# Side-chain swaps in a minibinder against a DUF3768 domain-containing protein

The target is a bacterial DUF3768 domain-containing protein.

Target sequence: MNTEEITKIAALNDEYRRGTRFTVTRGVQEVIDFLGLIQAVRDYANFNEDNDPYGEHAFGKLDWYEETIYWKIDYYDQMLETWHSPLSPDCHRVLTIMLAEEY

Starting binder sequence: GESLVEKAVELLVAIRLGLDPVEAEKQLQELVPQLTEEEAEEFVERFIEEAEKDPEKFGLIEEDAFYEDGVITIPQITPRGRDTYTVLLVQ

In silico complex, binder last:
């Protein structure tokens, strides 16, 4: 996969993450300032070679009060059964926010 | 015309049934922030009514969808087998 394709994937993932639909675990629903956490995920920008080695912007970690939070984007076909290419217009993205112990 | 609530329900149903879900999700994300608090509550009620027709397909087996403080929450089961919830921001 070339740099141009990776840059497009990161842009699509950034656009999706800044949207209004998220999947959350039960533990995440109970955190301090739940809506604030959602906004922090939307605004997340702490990508580097250690935490984002492929540059796709598909995973992140942040500290939220006394919790460690992970979020990730998975790429599915339209039936949510198998992996689908993140460059495909038919890719169904799902962004999940979870506690570190739920990962 | 179709109300915003009716359209939102139709879109979420389409997503759950796999009927052009990428496009339906895009439209739903554009529509949901336009809902008033009362419309968000009505959307949840009407989605629950549709989901009661096939609870396993829509993931509303043990818990209902709800609206609270600018957030619509809809129970679902992820492919990983953990209980998760779809969250839609009204703002």
């Amino acid at each position: 996969m070339n740099t141009e394709e990776i840059t497009k994937i990161a842009a699509l993932n950034d656009e999706y993450r800044r949207g209004t639909r998220f999947t959350v675990t039960r533990g995440v629903q109970e955190v301090i300032d739940f809506l604030g956490l959602i906004q922090a995920v939307r605004d997340y920008a702490n990508f580097n070679e250690d935490n984002d080695p492929y540059g796709e912007h598909a995973f992140g970690k942040l500290d939220w009060y006394e919790e460690t939070i992970y979020w990730k984007i998975d790429y599915y076909d339209q039936m949510l059964e198998t992996w689908h290419s993140p460059l495909s217009p038919d890719c169904h993205r799902v962004l999940t926010i979870m506690l570190a112990e739920e990962y | 015309g179709e109300s915003l609530v009716e359209k939102a329900v139709e879109l979420l149903v389409a997503i759950r049934l796999g009927l052009d879900p990428v496009e339906a999700e895009k439209q739903l994300q554009e529509l949901v922030p336009q809902l008033t608090e009362e419309e968000a509550e009505e959307f949840v009620e009407r989605f629950i009514e549709e989901a009661e027709k096939d609870p396993e397909k829509f993931g509303l087996i043990e818990e209902d969808a709800f609206y609270e403080d600018g957030v619509i929450t809809i129970p679902q089961i992820t492919p990983r087998g953990r209980d998760t919830y779809t969250v839609l921001l009204v703002q």

All structures and outcomes here are computed predictions, not measurements, and real binding may differ.

## Asp in place of Arg82

With aspartate in place of the binder's Arg82, the modelled interaction gets much weaker, and no reliable binding pose emerges. This strand 3 arginine has no steady target contact to lose, so contacts do not explain the cost of reversing its charge. The starting binder remains the baseline, the design that the next swap builds on.

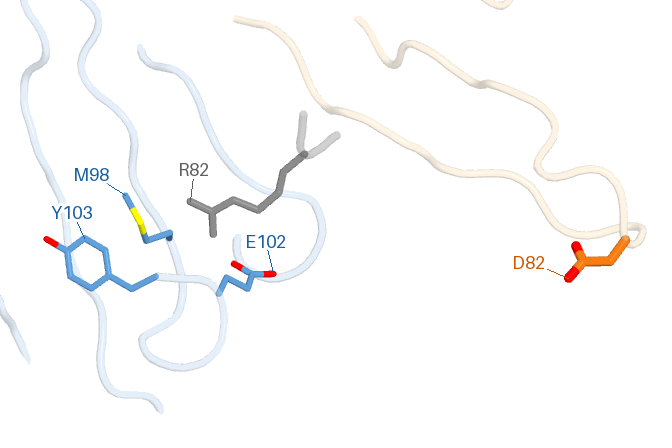
Aspartate in place of Arg82 near target Met98, Glu102 and Tyr103, with the old side chain gray, the new one orange and target residues blue. Each close-up shows one of several predicted models, with close polar atoms joined by dashes; a bond that most other predictions lack is treated as absent in the text.

## Val in place of Ile15

Valine in place of Ile15 makes the modelled interaction stronger and becomes the baseline. Both helix 1 side chains only graze target His92. Binder Gln29 gains a hydrogen bond to the backbone of target Arg21, so the smaller residue may help indirectly.

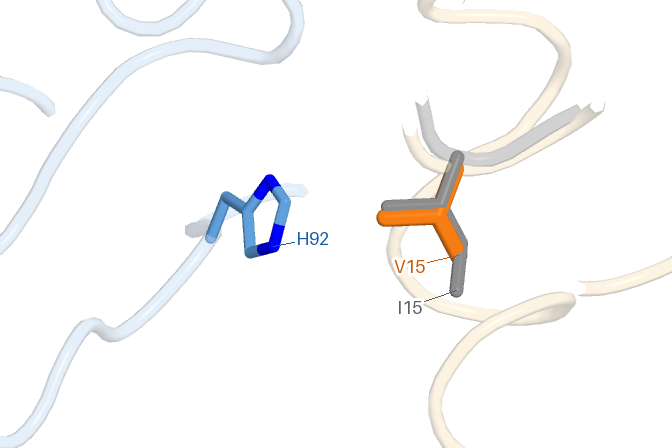
Valine in place of Ile15, beside target His92.

## Lys in place of Pro79, Tyr in place of Arg82

Lysine in place of Pro79 and tyrosine in place of Arg82 together weaken the modelled interaction. Neither position, in a loop and strand 3 respectively, holds a steady target contact before or after. Binder Gln29 loses hydrogen bonds to target Thr20 and Arg21, a possible indirect cost.

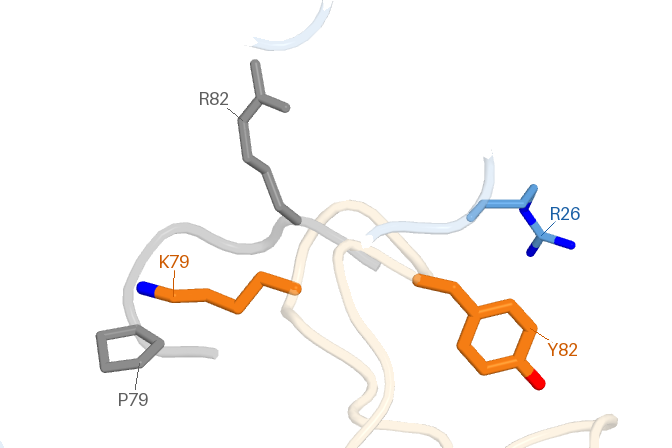
Lysine in place of Pro79 and tyrosine in place of Arg82, with target Arg26.

## Thr in place of Val22, Glu in place of Asp64, Asp in place of Thr78

This design puts threonine in place of Val22, glutamate in place of Asp64 and aspartate in place of Thr78. The modelled interaction gets stronger, and all three swaps join the baseline.

In helix 2, Val22 rests against target Asp90 and His92. Threonine is similar in size but carries a hydroxyl, and it hydrogen bonds to target Gln78 and the backbone of target Cys91. In a binder loop, the longer Glu64 reaches target Arg26 for a salt bridge that Asp64 lacks, and binder Asp83 gains one too. Binder position 78 makes no steady contact either way. The new polar pairings plausibly help, but no single swap can take the credit.

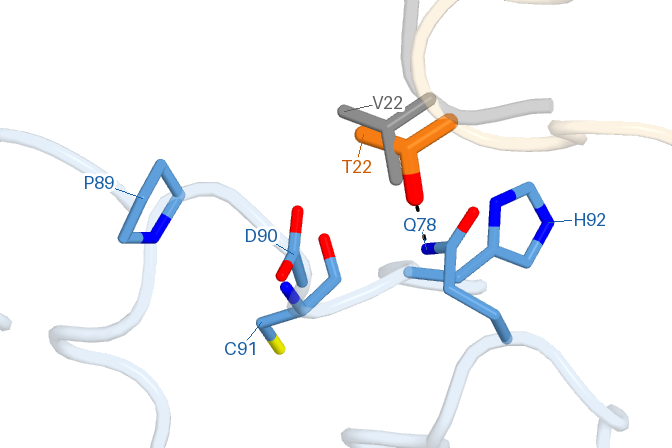
Threonine in place of Val22, among target Gln78, Pro89, Asp90, Cys91 and His92.

## Ala in place of Pro33, Phe in place of Tyr85, Tyr in place of Leu88

Alanine in place of Pro33, phenylalanine in place of Tyr85 and tyrosine in place of Leu88 give a weaker modelled interaction. On strand 3, Phe85 keeps the backbone pairing with target Val24 but, lacking a hydroxyl, loses the hydrogen bond to target Arg26. Binder Tyr88 lies against target Arg21 as leucine does, and Ala33 gives up a faint touch on target Thr20. Their effects cannot be separated.

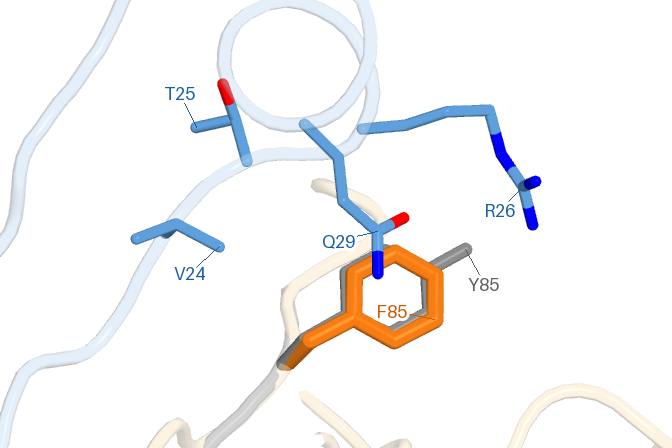
Phenylalanine in place of Tyr85, with target Val24, Thr25, Arg26 and Gln29.

## Gly in place of Pro21, Arg in place of Gln29, Ile in place of Glu64

When the binder has glycine in place of Pro21, arginine in place of Gln29 and isoleucine in place of Glu64, the modelled interaction gets far weaker. Glycine loses nearly all of proline's packing against target Gln78, Leu80 and His92. Arginine brings a positive charge beside target Arg21, and isoleucine cannot form the salt bridge to target Arg26. Any of these could contribute.

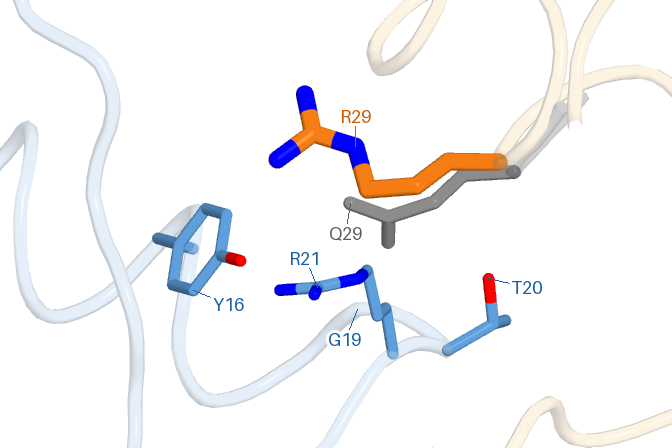
Arginine in place of binder Gln29, near target Tyr16, Thr20 and Arg21.

## Phe in place of Glu64

Phenylalanine in place of Glu64 weakens the modelled interaction. The loop loses its salt bridge to target Arg26, and the ring finds no lasting contact. This suggests that an acid suits this spot better than a hydrophobic group does.

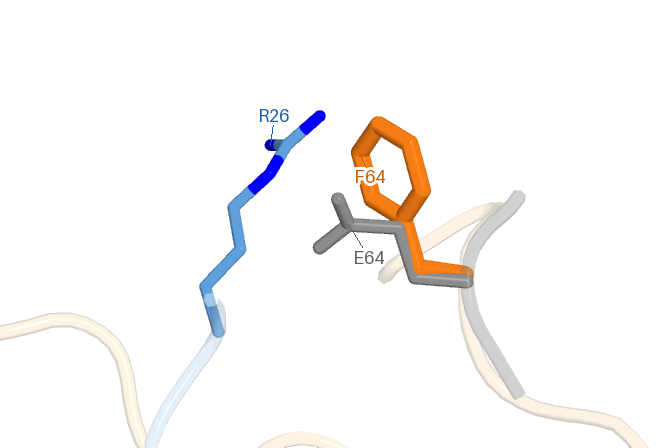
Phenylalanine in place of Glu64, with target Arg26.

## Val in place of Phe66

With valine in place of Phe66, the modelled interaction weakens sharply. The strand 1 ring only brushes target Gln29, and valine makes no steady contact. Elsewhere, binder Glu63 replaces Glu64 in pairing with target Arg26. These changes hardly explain so large a loss; the ring may support the binder's own fold.

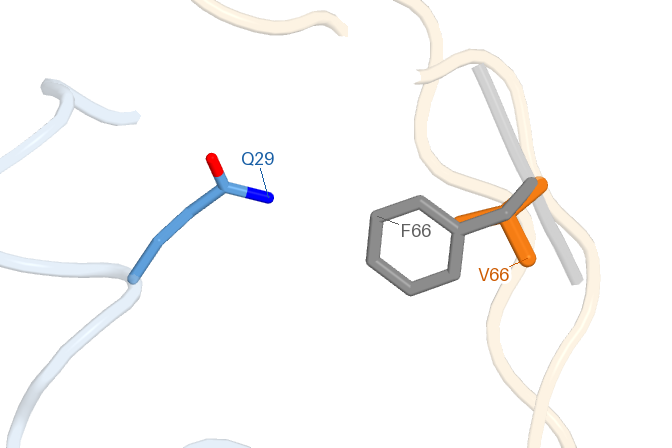
Valine in place of Phe66, near target Gln29.

## Trp in place of Tyr85, Gln in place of Leu88, Val in place of Leu89

Tryptophan in place of Tyr85, glutamine in place of Leu88 and valine in place of Leu89 leave the modelled interaction much weaker, with no dependable pose. In the baseline, these strand 3 residues pair backbone to backbone with target Val24 and Thr20 and cover target Arg21, Phe22 and Ile38. Reshaping three side chains together may spoil that fit.

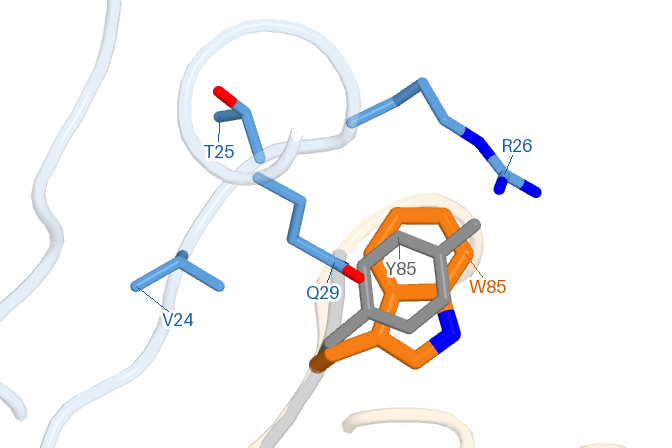
Tryptophan in place of Tyr85, with target Val24, Thr25, Arg26 and Gln29.

## Lys in place of Gln29, Met in place of Pro33, Ser in place of Leu89

Here the binder carries lysine in place of Gln29, methionine in place of Pro33 and serine in place of Leu89. The modelled interaction gets far weaker, and the binder's placement becomes uncertain. Serine is probably too small and polar to replace leucine against target Phe22 and Ile38. Lysine may also repel target Arg21 and disrupt glutamine's hydrogen bonds to target Thr20.

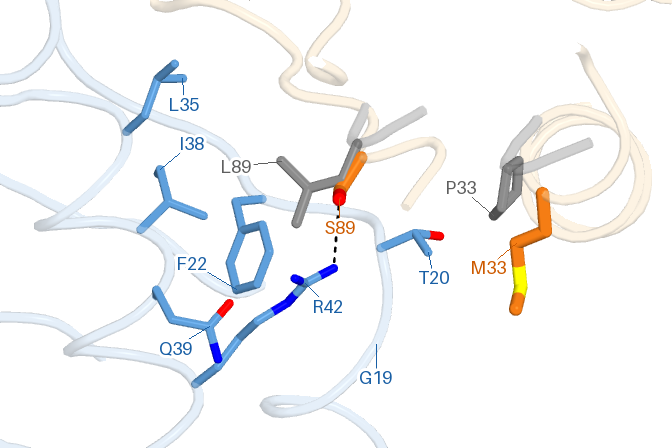
Serine in place of Leu89 and methionine in place of Pro33, near target Thr20, Phe22 and Ile38.

## Leu in place of Val15 and Tyr85

Leucine in place of both Val15 and Tyr85 leaves the modelled interaction about unchanged, and neither swap is kept. Leu85 retains the backbone pairing and most of the packing but loses the hydrogen bond to target Arg26. Binder Leu15 now rests on target Arg21. Position 85 apparently need not be aromatic, although a gain and a loss could be cancelling.

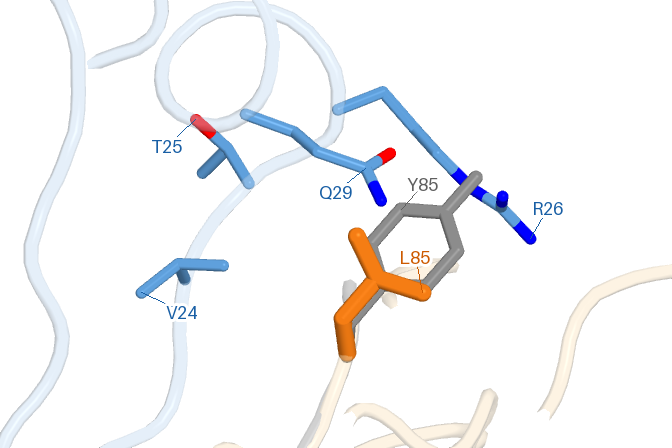
Leucine in place of Tyr85, with target Val24, Thr25, Arg26 and Gln29.

## Asp in place of Gln29

Aspartate in place of binder Gln29 makes the modelled interaction weaker. This helix 2 position gains a salt bridge with target Arg21 but loses its hydrogen bonds to target Thr20. Glutamine's reach and its ability to donate hydrogen bonds seem to matter more here than a complementary charge.

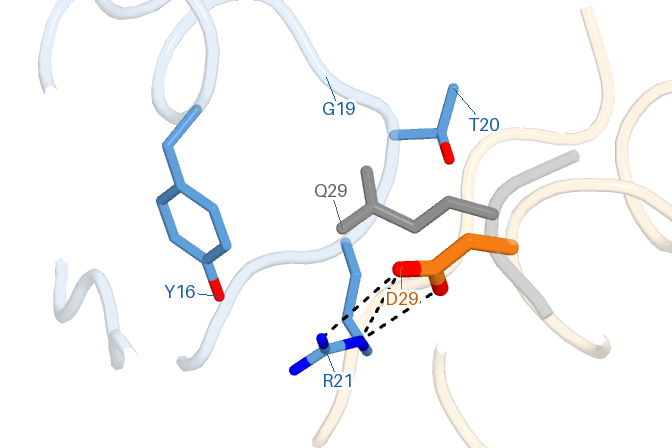
Aspartate in place of binder Gln29, near target Tyr16, Thr20 and Arg21.

## Ala in place of Pro21, Lys in place of Glu52, Met in place of Gln76

With alanine in place of Pro21, lysine in place of Glu52 and methionine in place of Gln76, the modelled interaction gets much weaker and the binder shifts. Ala21 still contacts target Gln78 and His92 but leaves target Leu80. Methionine loses glutamine's hydrogen bond to target Arg21, while binder position 52 has no steady contact either way. The cause may be shared.

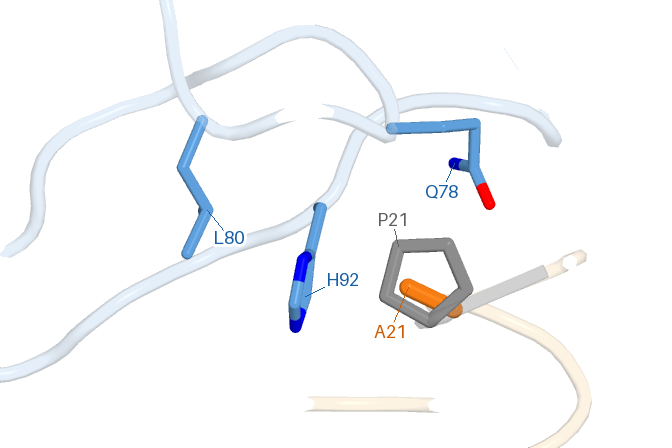
Alanine in place of Pro21, with target Gln78, Leu80 and His92.

## Ala in place of Glu25

Alanine in place of Glu25 greatly weakens the modelled interaction. From helix 2, the glutamate hydrogen bonds to target Tyr16, forms a salt bridge with target Arg21 and leans on target His92. Alanine does none of this and the pose moves, suggesting that the acid is an anchor.

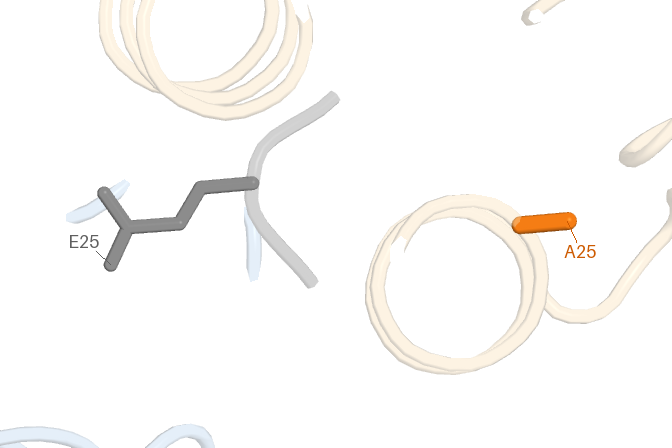
Alanine in place of Glu25, with no target residue near enough to draw.

## Gln in place of Arg16, Asp in place of Glu25

Glutamine in place of Arg16 and aspartate in place of Glu25 strengthen the modelled interaction, and both enter the baseline. The shorter acid keeps the links to target Tyr16, Arg21 and His92, while Gln16 in helix 1 newly grazes target Leu80. Binder Thr22 adds a hydrogen bond to the backbone of target Asp90, and binder Glu63 takes over from Glu64 at target Arg26. Helix 2 may sit more snugly, though either swap could be responsible.

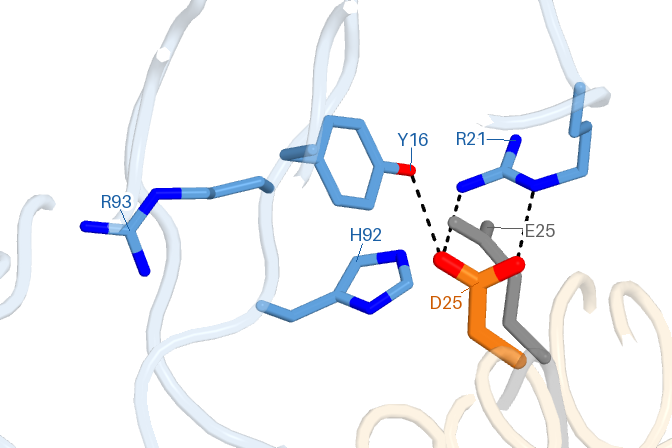
Aspartate in place of Glu25, among target Tyr16, Arg21, His92 and Arg93.

## Arg in place of Val87

Given arginine in place of Val87, the modelled interaction gets far weaker. Arginine keeps this strand 3 position's contacts with target Phe22, Val24 and Phe34 and even hydrogen bonds to target Gln29, but binder Leu89 comes away from target Ile38. Placing a charge on a hydrophobic patch probably costs more than the new bond returns.

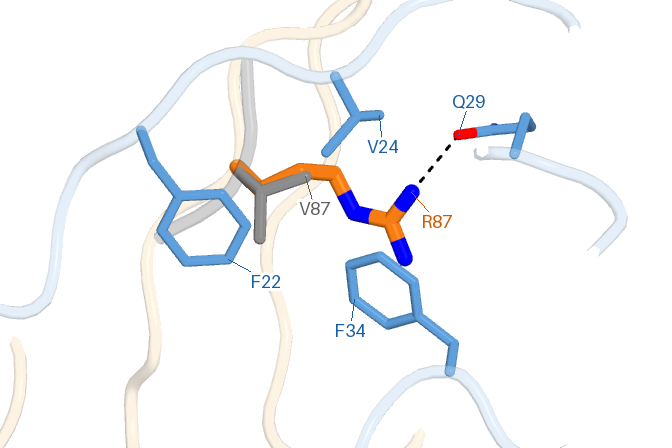
Arginine in place of Val87, with target Phe22, Val24, Gln29 and Phe34.

## Thr in place of Asp69, Tyr in place of Leu88

Threonine in place of Asp69 and tyrosine in place of Leu88 produce a much weaker modelled interaction. Their own contacts do not explain it: the loop position still skims target Leu35, and position 88 still meets target Arg21. Binder Pro21 loses packing against target Gln78, as in the other Tyr88 design, so the larger ring may disturb the fit, though it is never tested alone.

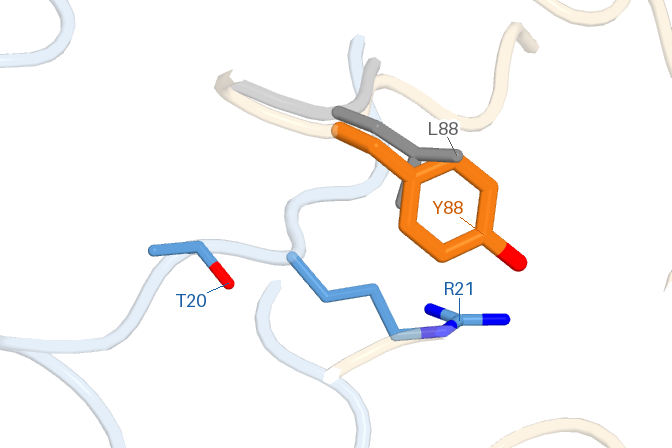
Tyrosine in place of Leu88, beside target Thr20 and Arg21.

## Ser in place of Asp25

Serine in place of Asp25 makes the modelled interaction far weaker, leaving no trustworthy pose. A short, neutral side chain cannot reproduce the salt bridge to target Arg21 and may not reach target Tyr16. Like the alanine swap, this points to a need for an acid.

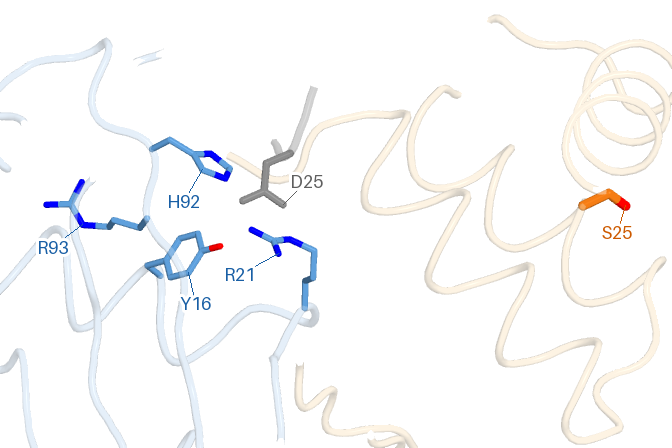
Serine in place of Asp25, with target Tyr16, Arg21, His92 and Arg93.

## The final design and what the target wants

The best design has valine in place of Ile15, glutamine in place of Arg16, threonine in place of Val22, aspartate in place of Glu25, glutamate in place of Asp64 and aspartate in place of Thr78. Its modelled interaction is far stronger than the starting binder's, and its interface is confidently predicted.

Final binder sequence: GESLVEKAVELLVAVQLGLDPTEADKQLQELVPQLTEEEAEEFVERFIEEAEKDPEKFGLIEEEAFYEDGVITIPQIDPRGRDTYTVLLVQ

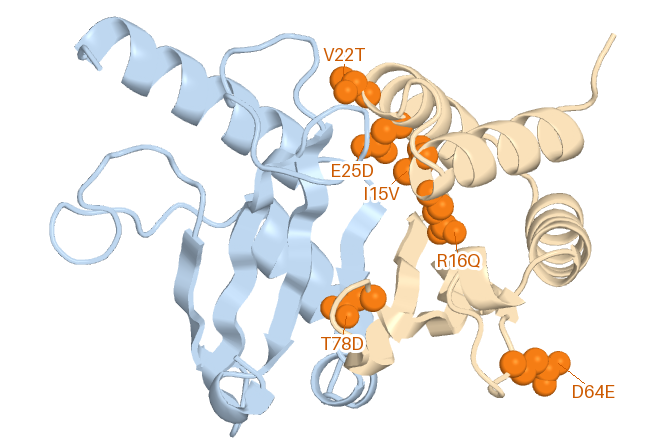
The final complex, with the target pale blue, the binder pale orange and side chains that differ from the start as orange spheres.

The predictions favor a binder strand whose positions 85, 87 and 89 pair with the backbone of target Val24, Phe22 and Thr20. Hydrophobic Val87 and Leu89 cover the patch formed by target Phe22, Val24, Phe34 and Ile38. Tyrosine suits position 85, with leucine tolerated in one combination, and acids at binder 83 and either 63 or 64 complement target Arg26.

On binder helix 2, the predictions favor an acid at 25 for target Tyr16 and Arg21, and glutamine at 29 for target Thr20. Proline for packing at 21 and threonine for hydrogen bonding at 22 also look useful, on the evidence of combined swaps only.

Single swaps in the model argue against a small neutral residue at binder position 25, aspartate at 29 or 82, phenylalanine at 64, valine at 66 and arginine at 87. Combined swaps also cast doubt on enlarging Leu88 or shrinking Leu89.